Nanobody variants against a bacterial DUF493 domain-containing protein

The starting design is a 119-residue nanobody that sits across two neighbouring surfaces of a bacterial DUF493 domain-containing protein. Its CDR2 lies mainly against the target's helices, while CDR3 reaches over the strands to a polar loop.

Target sequence: MSDDLLLRLKEKLDEHHSFPCPYTFKFIVPLAKFAEMVELLKGFKFTTRESRTGKYISFTAELHMESSERVISIYRAAASIEGLIAL

Starting design: EVQLVESGGGLVQPGGSLRLSCAASGFTSDDYYDSWVRQAPGKGLEWIGRIFFLDLTDYNPSLQSLVTISRDNSKNTLYLQMNSLRAEDTATYYCARLEITDDDPYYYWGQGTTVTVSS

Predicted starting complex, target first:
């Protein structure tokens, strides 16, 4: 995600949410990126589901987010993971 | 059966505007995002933009001032508004959905709708 896209996302988050609040992240990564995704979400509770072929794995995490800035920091870190899809 | 059906294409004058629609049906997952893509005659595919969570949109920078993507979730319909059309915008326009299910991520494509910009 570009910095411009993340700025517009922050505006949308502030429009649709009253922080602090629970926020649900869903990420899909190639299986080879499993360890990177686990490291990104370390210390947080999440669930995973492997795709039928085993090529992809989804992560779902509901986190208590103090601010939209915290949500953006997670999306920015996730964007460095090659092949990641954010939903 | 999943389906994406574009409509609204046709002949339009240079400088005119047109709104394309993409009706989605048969999809069972809430995990998806939608895109518009076009293909001018004899050319490759050109990405126009996408709409994903929170109605966030991301556009091809070369088209950003000319296009707007929106959707109406109550009608399961995606829209592409195009303004100030030129001959170079003549193309077949496709909507596409990236859907996440228990399978690998998969792109579904509509059949396309043809826009011709000519005086």
């Amino acid at each position: 995600m570009s910095d411009d896209l993340l700025l517009r996302l922050k505006e949308k988050l502030d429009e649709h949410h009253s922080f602090p609040c629970p926020y649900t992240f869903k990420f899909i990564v190639p299986l080879a990126k499993f360890a990177e995704m686990v490291e990104l979400l370390k210390g947080f509770k999440f669930t995973t589901r492997e795709s039928r072929t085993g090529k992809y794995i989804s992560f779902t995490a509901e986190l208590h987010m103090e601010s939209s800035e915290r949500v953006i920091s997670i999306y920015r870190a996730a964007a460095s993971i090659e092949g990641l899809i954010a939903l | 059966e999943v389906q994406l059906v574009e409509s609204g294409g046709g002949l339009v004058q240079p400088g005119g505007s047109l709104r394309l629609s993409c009706a989605a049906s048969g999809f069972t997952s809430d995990d998806y995002y939608d895109s518009w893509v076009r293909q001018a005659p004899g050319k490759g595919l050109e990405w126009i933009g996408r709409i994903f969570f929170l109605d966030l949109t991301d556009y091809n920078p070369s088209l950003q001032s000319l296009v707007t993507i929106s959707r109406d979730n109550s009608k399961n319909t995606l829209y592409l508004q195009m303004n100030s059309l030129r001959a170079e915008d003549t193309a077949t326009y496709y909507c596409a959905r990236l859907e996440i299910t228990d399978d690998d991520p998969y792109y579904y494509w509509g059949q396309g709708t043809t826009v011709t910009v000519s005086s």

Residues are numbered sequentially along each chain, without an antibody scheme. In CDR2, binder Phe52, Phe53, Leu54 and Leu56 form a hydrophobic patch. In CDR3, binder Ile100 and Pro105 make nonpolar contacts, while Asp102, Asp103 and Asp104 meet the region around target Arg52. Binder Asp31 in CDR1 forms a salt bridge with target Lys26. Every structure here is computed, and every outcome is a prediction drawn from a modelled interface, not a measurement.

Each trial alters the working design, the best so far, which at first is the starting design.

1. What does F53R+L56W do, when binder Phe53 touches target Met1, Leu9, Tyr75, Ala86 and Leu87, and binder Leu56 lies against target Leu5, Arg8 and Leu9? Result: Predicted affinity falls sharply, and the binder cannot be placed reliably. A charge in a largely nonpolar site, a bulky ring against the helix, or both may be responsible.

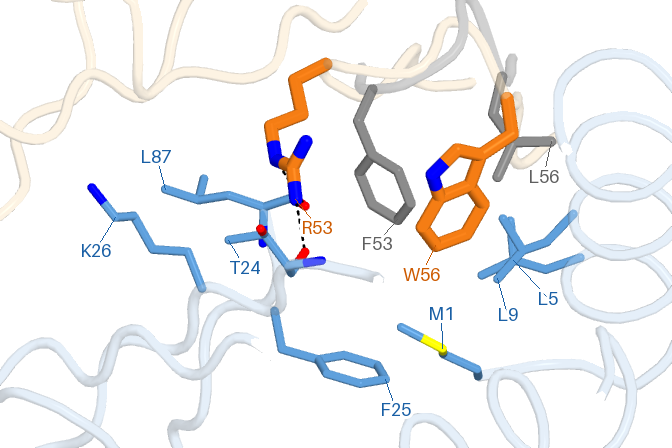
F53R+L56W near target Leu5, Leu9 and Leu87, with old side chains in gray, new ones in orange and target residues in blue. Each close-up shows one of several predicted models, with close polar atoms joined by dashes; the discussion ignores those that don't recur across predictions.

2. How does F52L+L56G+D103V fare? Binder Phe52 touches target Leu5, binder Leu56 rests on the same helix, and binder Asp103 forms a salt bridge with target Arg52. Result: The variant scores far below the working design, with no dependable binding geometry. It gives up nonpolar surface and a charge together, so the cause is unresolved.

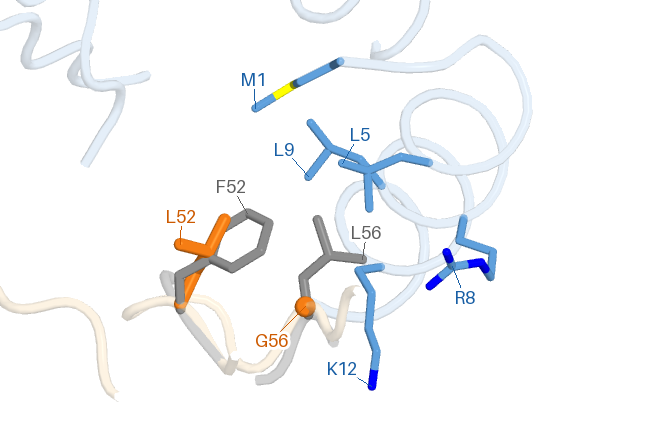
L56G+F52L laid onto the working design's pose, near target Leu5, Arg8 and Leu9.

3. What follows from D104F, where binder Asp104 hydrogen-bonds to target Ser51 and Thr53 and touches Lys55 and Tyr56? Result: Predicted affinity is about the same, and the change is not kept. The ring lies against target Ile28, Arg49 to Ser51, and Tyr56 to Ser58, while binder Asp31 loses touch with target Leu87. New packing may offset the lost hydrogen bonds.

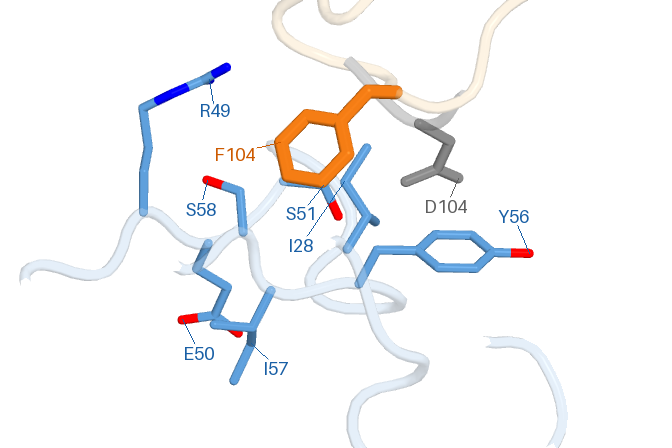
D104F among target Ile28, Arg49, Ser51, Tyr56 and Ser58.

4. What about L56G+D103V, which replaces the binder side chains facing target Leu5, Arg8 and Leu9 on one side and Arg52 on the other? Result: The modelled interface deteriorates severely, and the binder's position is uncertain. The loss in trial 2 therefore does not require F52L, though either remaining change could be the cause.

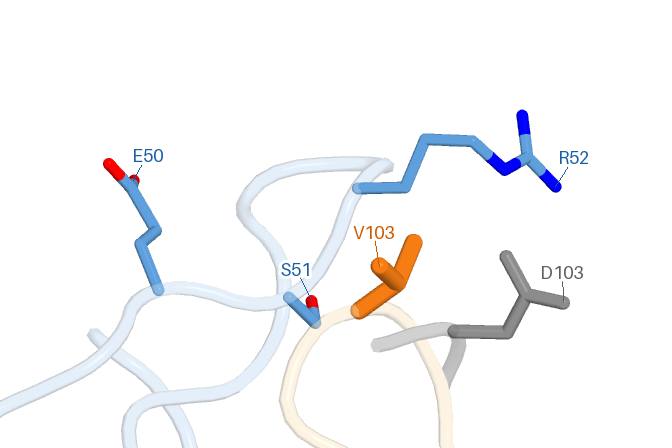
D103V overlaid on the working design's pose, beside target Glu50, Ser51 and Arg52.

5. Does D103E matter to binder Asp103's salt bridge with target Arg52? Result: The modelled interaction holds steady, and the working design stays. Glutamate keeps the bridge and adds some packing against the arginine, suggesting that either length of acid fits.

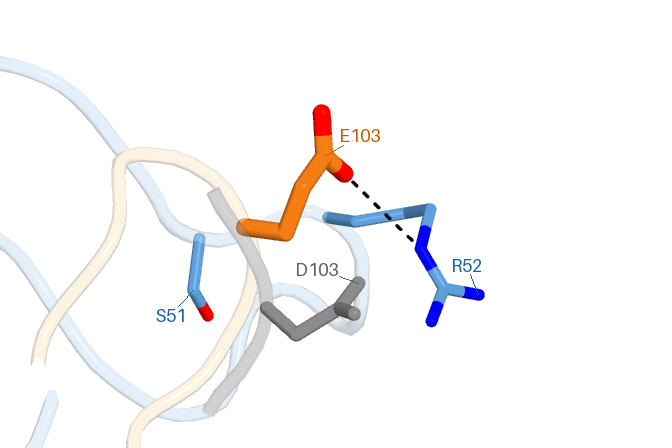
D103E beside target Ser51 and Arg52.

6. What comes of L54A+D104H, given that binder Leu54 touches target Lys12, Leu13 and His16, and binder Asp104 bonds to target Ser51 and Thr53? Result: The pair is expected to hurt badly, and no trustworthy pose emerges. Alanine probably leaves a gap against the helix, but histidine may also disturb the loop contacts.

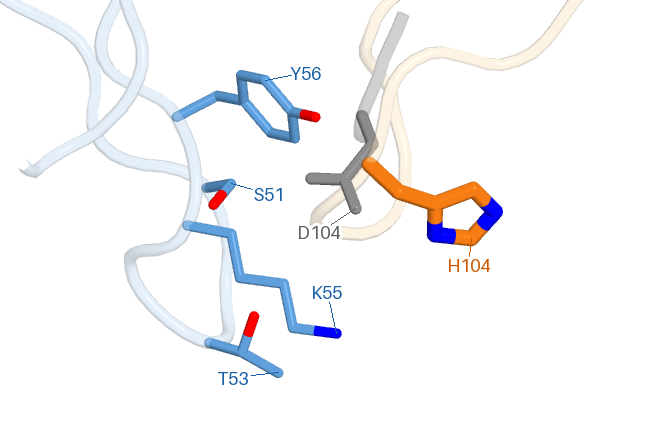
D104H with target Ser51, Thr53, Lys55 and Tyr56.

7. How does D58I+P105M compare, where binder Asp58 touches target Leu5 and binder Pro105 touches target Tyr56 and Ile85? Result: It scores about level with the working design and is set aside. Both new side chains keep the old partners, although binder Asp104 loses its bond to target Ser51 and its packing with Thr53 and Tyr56. Both sites appear to tolerate these aliphatic groups.

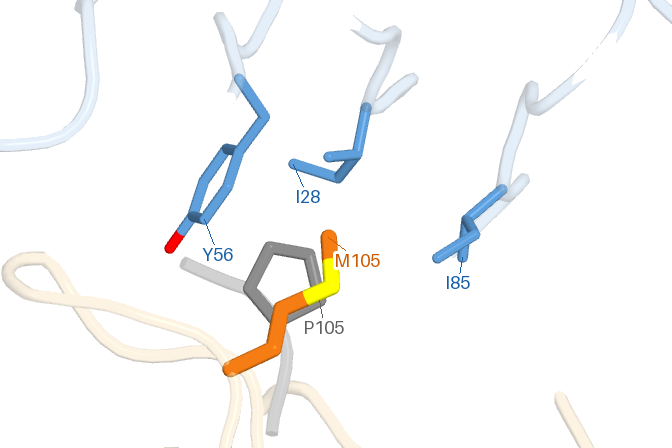
P105M near target Ile28, Tyr56 and Ile85.

8. What happens with L56F+D104G, at binder Leu56 against target Leu5, Arg8 and Leu9, and binder Asp104 against the target's Ser51 and Thr53? Result: The modelled interaction gets much weaker, leaving no reliable contacts to read. As in trial 1, an aromatic ring at binder position 56 may crowd the helix, though glycine could also loosen CDR3.

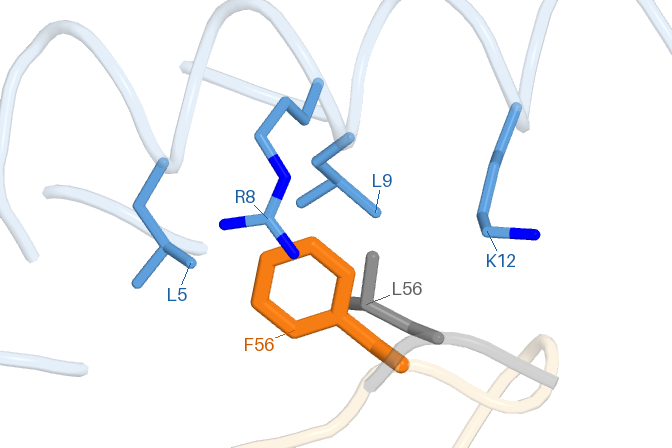
L56F with target Leu5, Arg8, Leu9 and Lys12.

9. What is the effect of D102Q+P105I? Binder Asp102 has a salt bridge to target Arg49 and a backbone hydrogen bond to Arg52, while binder Pro105 meets target Tyr56 and Ile85. Result: Predicted affinity hardly moves, and neither change is kept. Glutamine retains only the backbone bond, and isoleucine only the Tyr56 contact. Binder Asp103 gains a backbone bond to target Thr53, and binder Asp104 trades its bond to target Ser51 for a salt bridge with Lys55, which may compensate.

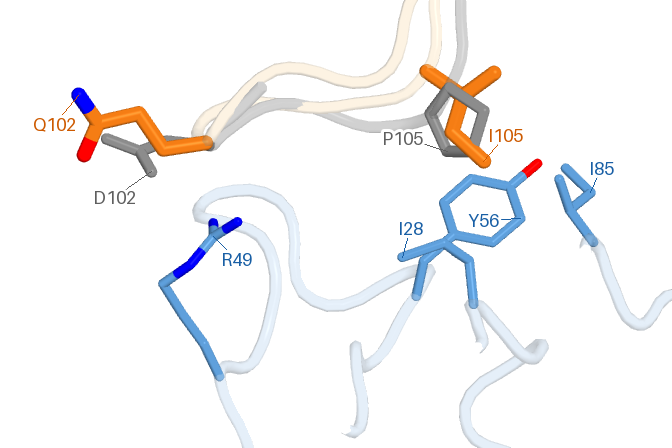
D102Q+P105I near target Ile28, Arg49, Tyr56 and Ile85.

10. Where does D104H+P105F lead, replacing the binder residues that bond to target Ser51 and Thr53 and cover Tyr56 and Ile85? Result: The modelled interface deteriorates. Histidine finds no stable partner, phenylalanine reaches only target Tyr56, and binder Asp102 loses its backbone bond to target Arg52. Two adjacent rings may displace this part of CDR3.

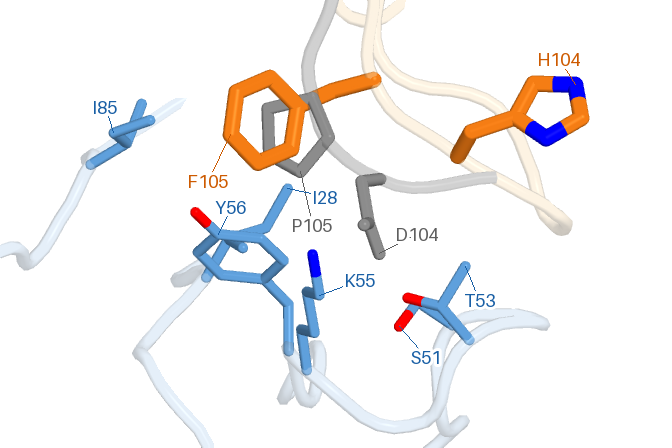
D104H+P105F with target Ser51, Thr53, Tyr56 and Ile85.

11. What does I100V do where binder Ile100 touches target Ile28, Ile85 and Leu87? Result: Predicted affinity rises, and this variant becomes the working design. Valine keeps target Ile28 and Leu87 but no longer reaches Ile85. Being one carbon smaller, it may fit more comfortably, though the contacts alone do not explain the gain.

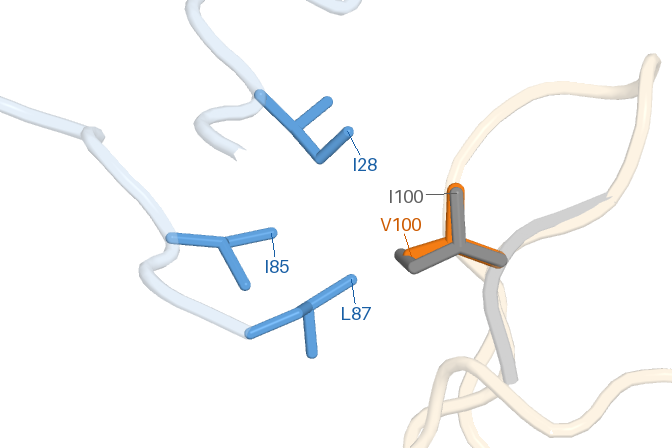
I100V among target Ile28, Ile85 and Leu87.

12. With binder Val100 in place, how does D103E affect the acid paired with target Arg52? Result: The modelled interaction is essentially unchanged, so aspartate stays. Glutamate again keeps the salt bridge and leans against the arginine, with no evident benefit from its extra reach.

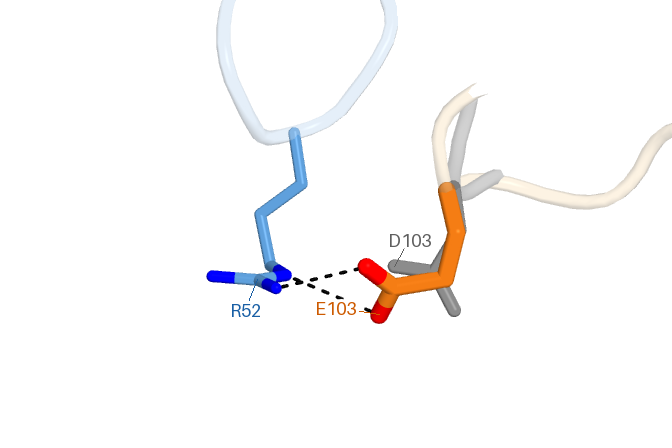
D103E beside target Arg52.

13. What about F53Y+L56A, where binder Phe53 sits among target Met1, Leu9, Tyr75, Ala86 and Leu87, and binder Leu56 meets target Leu5, Arg8 and Leu9? Result: The pair scores roughly even with the working design and is not adopted. Tyrosine contacts target Tyr23 instead, and alanine retains only Leu9. Binder Phe52 picks up target Leu9, Ala86 and Leu87, perhaps standing in for its neighbour.

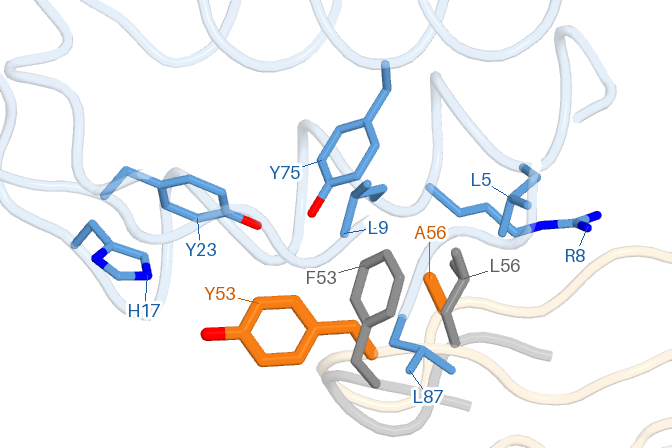
F53Y+L56A near target Leu5, Leu9, Tyr23, Tyr75 and Leu87.

14. How does L56T+D104E fare, with binder Leu56 on target Leu5, Arg8 and Leu9, and binder Asp104 bonded to target Ser51 and Thr53? Result: The modelled interface improves, and both changes join the working design. Threonine keeps the helix contacts, while glutamate keeps the hydrogen bonds and adds others to the backbone of target Arg52 and Thr53. Binder Tyr33 now bonds to the backbone of target Ala86 and touches Ala86 and Leu87. Binder Asp31 and Asp103 lose their salt bridges to target Lys26 and Arg52, and binder Phe53 leaves target Met1. The new bonds may outweigh these losses, but neither change can be credited alone.

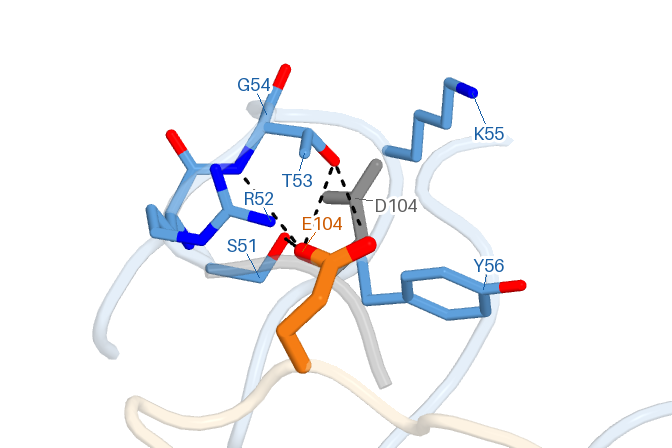
D104E beside the target stretch from Ser51 to Tyr56.

15. What follows from L98Y, where binder Leu98 in CDR3 touches target Ile85? Result: Predicted affinity falls steeply, and the complex has no well-defined arrangement. Since this is the only change, the larger, more polar tyrosine probably does not fit the space that leucine fills.

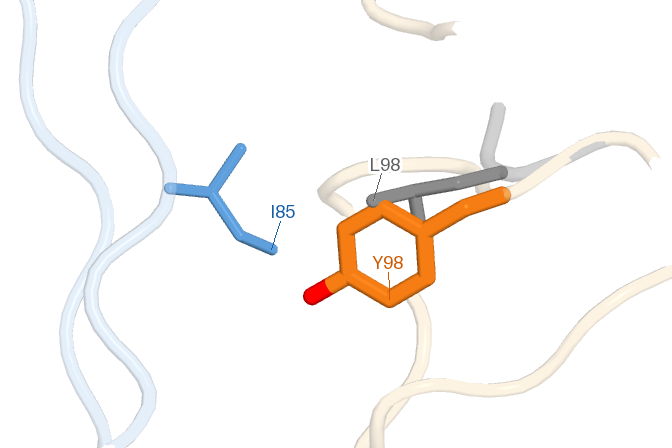
L98Y laid onto the working design's pose, next to target Ile85.

16. What does F52L+T56L do, now that binder Phe52 touches target Met1 and binder Thr56 touches target Leu5, Arg8 and Leu9? Result: The modelled interaction is about as strong as before, and the working design stands. Binder Leu52 only grazes target Leu5, binder Leu56 keeps threonine's partners, and binder Glu104 loses its bond to the backbone of target Arg52. The helix seems to accept either leucine or threonine.

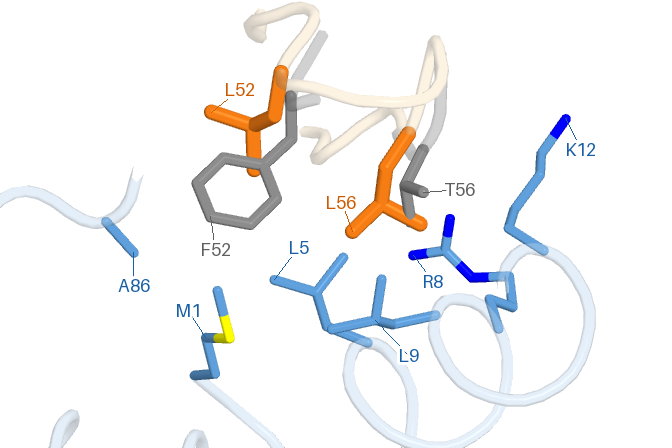
F52L+T56L near target Met1, Leu5, Arg8 and Leu9.

17. What comes of P105W, at the binder proline resting against target Tyr56 and Ile85? Result: The change is expected to hurt greatly, and the binder finds no convincing placement. Methionine and isoleucine are tolerated here in earlier combinations, so tryptophan's bulk is a likelier cause than the loss of proline's rigidity.

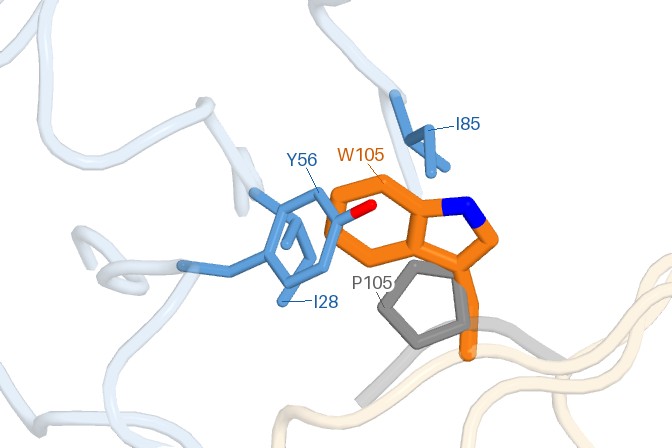
P105W overlaid on the working design's pose, with target Ile28, Tyr56 and Ile85.

18. How does L54R+D55T+D58S compare? Binder Leu54 contacts target Lys12, Leu13 and His16, binder Asp55 just brushes target Lys12, and binder Asp58 meets target Leu5. Result: It scores far below the working design, with no reliable pose. Adding a positive charge and removing two acids near target Arg8 and Lys12 may cause repulsion. Losing the leucine, as in trial 6, could also matter.

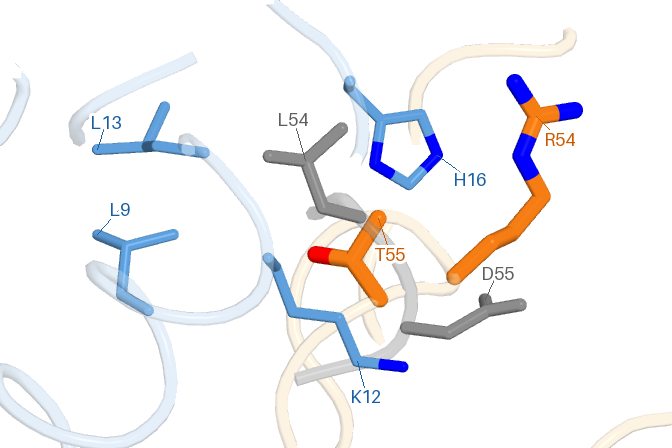
L54R+D55T laid onto the working design's pose, near target Lys12, Leu13 and His16.

19. What happens with Y33Q+F52L+E104D? Binder Tyr33 bonds to the backbone of target Ala86 and touches Ala86 and Leu87, binder Phe52 touches target Met1, and binder Glu104 bonds to target Ser51, Arg52 and Thr53. Result: The modelled interaction gets stronger, and all three changes are carried forward. Glutamine keeps the backbone bond without the ring's packing, leucine meets target Leu5, and aspartate preserves glutamate's hydrogen bonds with less packing. Binder Asp31 regains its salt bridge to target Lys26, while binder Tyr106 loses a hydrogen bond to target Arg52. Smaller side chains may let the loops settle better, though their separate effects are unknown.

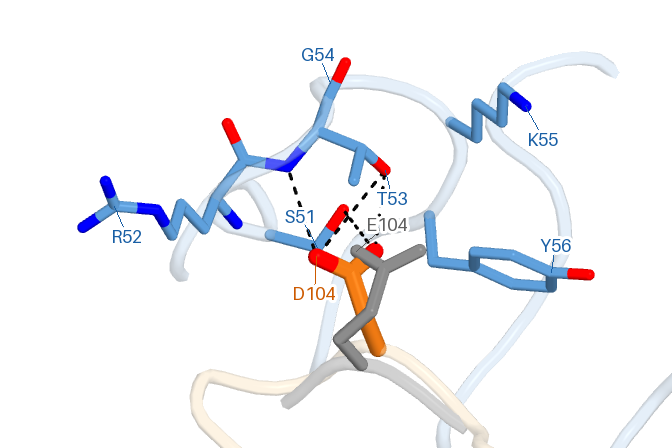
E104D beside the target stretch from Ser51 to Tyr56.

The best design overall comes from trial 19. It differs from the start by Y33Q+F52L+L56T+I100V, has a confidently modelled interface, and stands far above the start in predicted affinity.

Final design: EVQLVESGGGLVQPGGSLRLSCAASGFTSDDYQDSWVRQAPGKGLEWIGRILFLDTTDYNPSLQSLVTISRDNSKNTLYLQMNSLRAEDTATYYCARLEVTDDDPYYYWGQGTTVTVSS

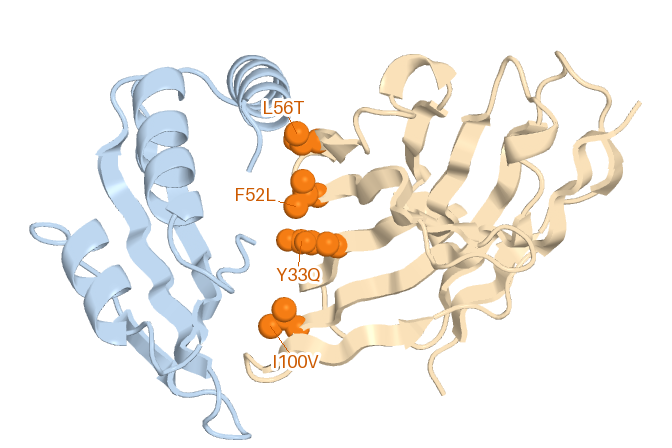
The whole final complex, with the target pale blue, the binder pale orange and side chains that differ from the start as orange spheres.

On the target's helical side, the predictions favor a largely nonpolar CDR2. Binder Phe53 sits among target Leu9, Tyr75, Ala86 and Leu87, and binder Leu54 lies against target Lys12, Leu13 and His16. Threonine or leucine suits binder position 56, and leucine or phenylalanine suits position 52.

Across the strands, they favor modest aliphatic side chains: binder Leu98, Val100 and Pro105 together cover target Ile28, Tyr56, Ile85 and Leu87. Polar contacts surround this patch. An acid at binder position 104 bonds to target Ser51 through Thr53, although phenylalanine is tolerated there, and binder position 102 holds target Arg52 through its backbone. In the final model, binder Asp31 pairs with target Lys26, binder Asp103 with target Lys26 and Arg49, and binder Gln33 bonds to the backbone of target Ala86.

The predictions argue most clearly against tyrosine at binder position 98 and tryptophan at 105. On evidence from combined changes only, they also disfavor arginine at 53 or 54, alanine at 54, glycine or an aromatic ring at 56, valine at 103, and histidine or glycine at 104.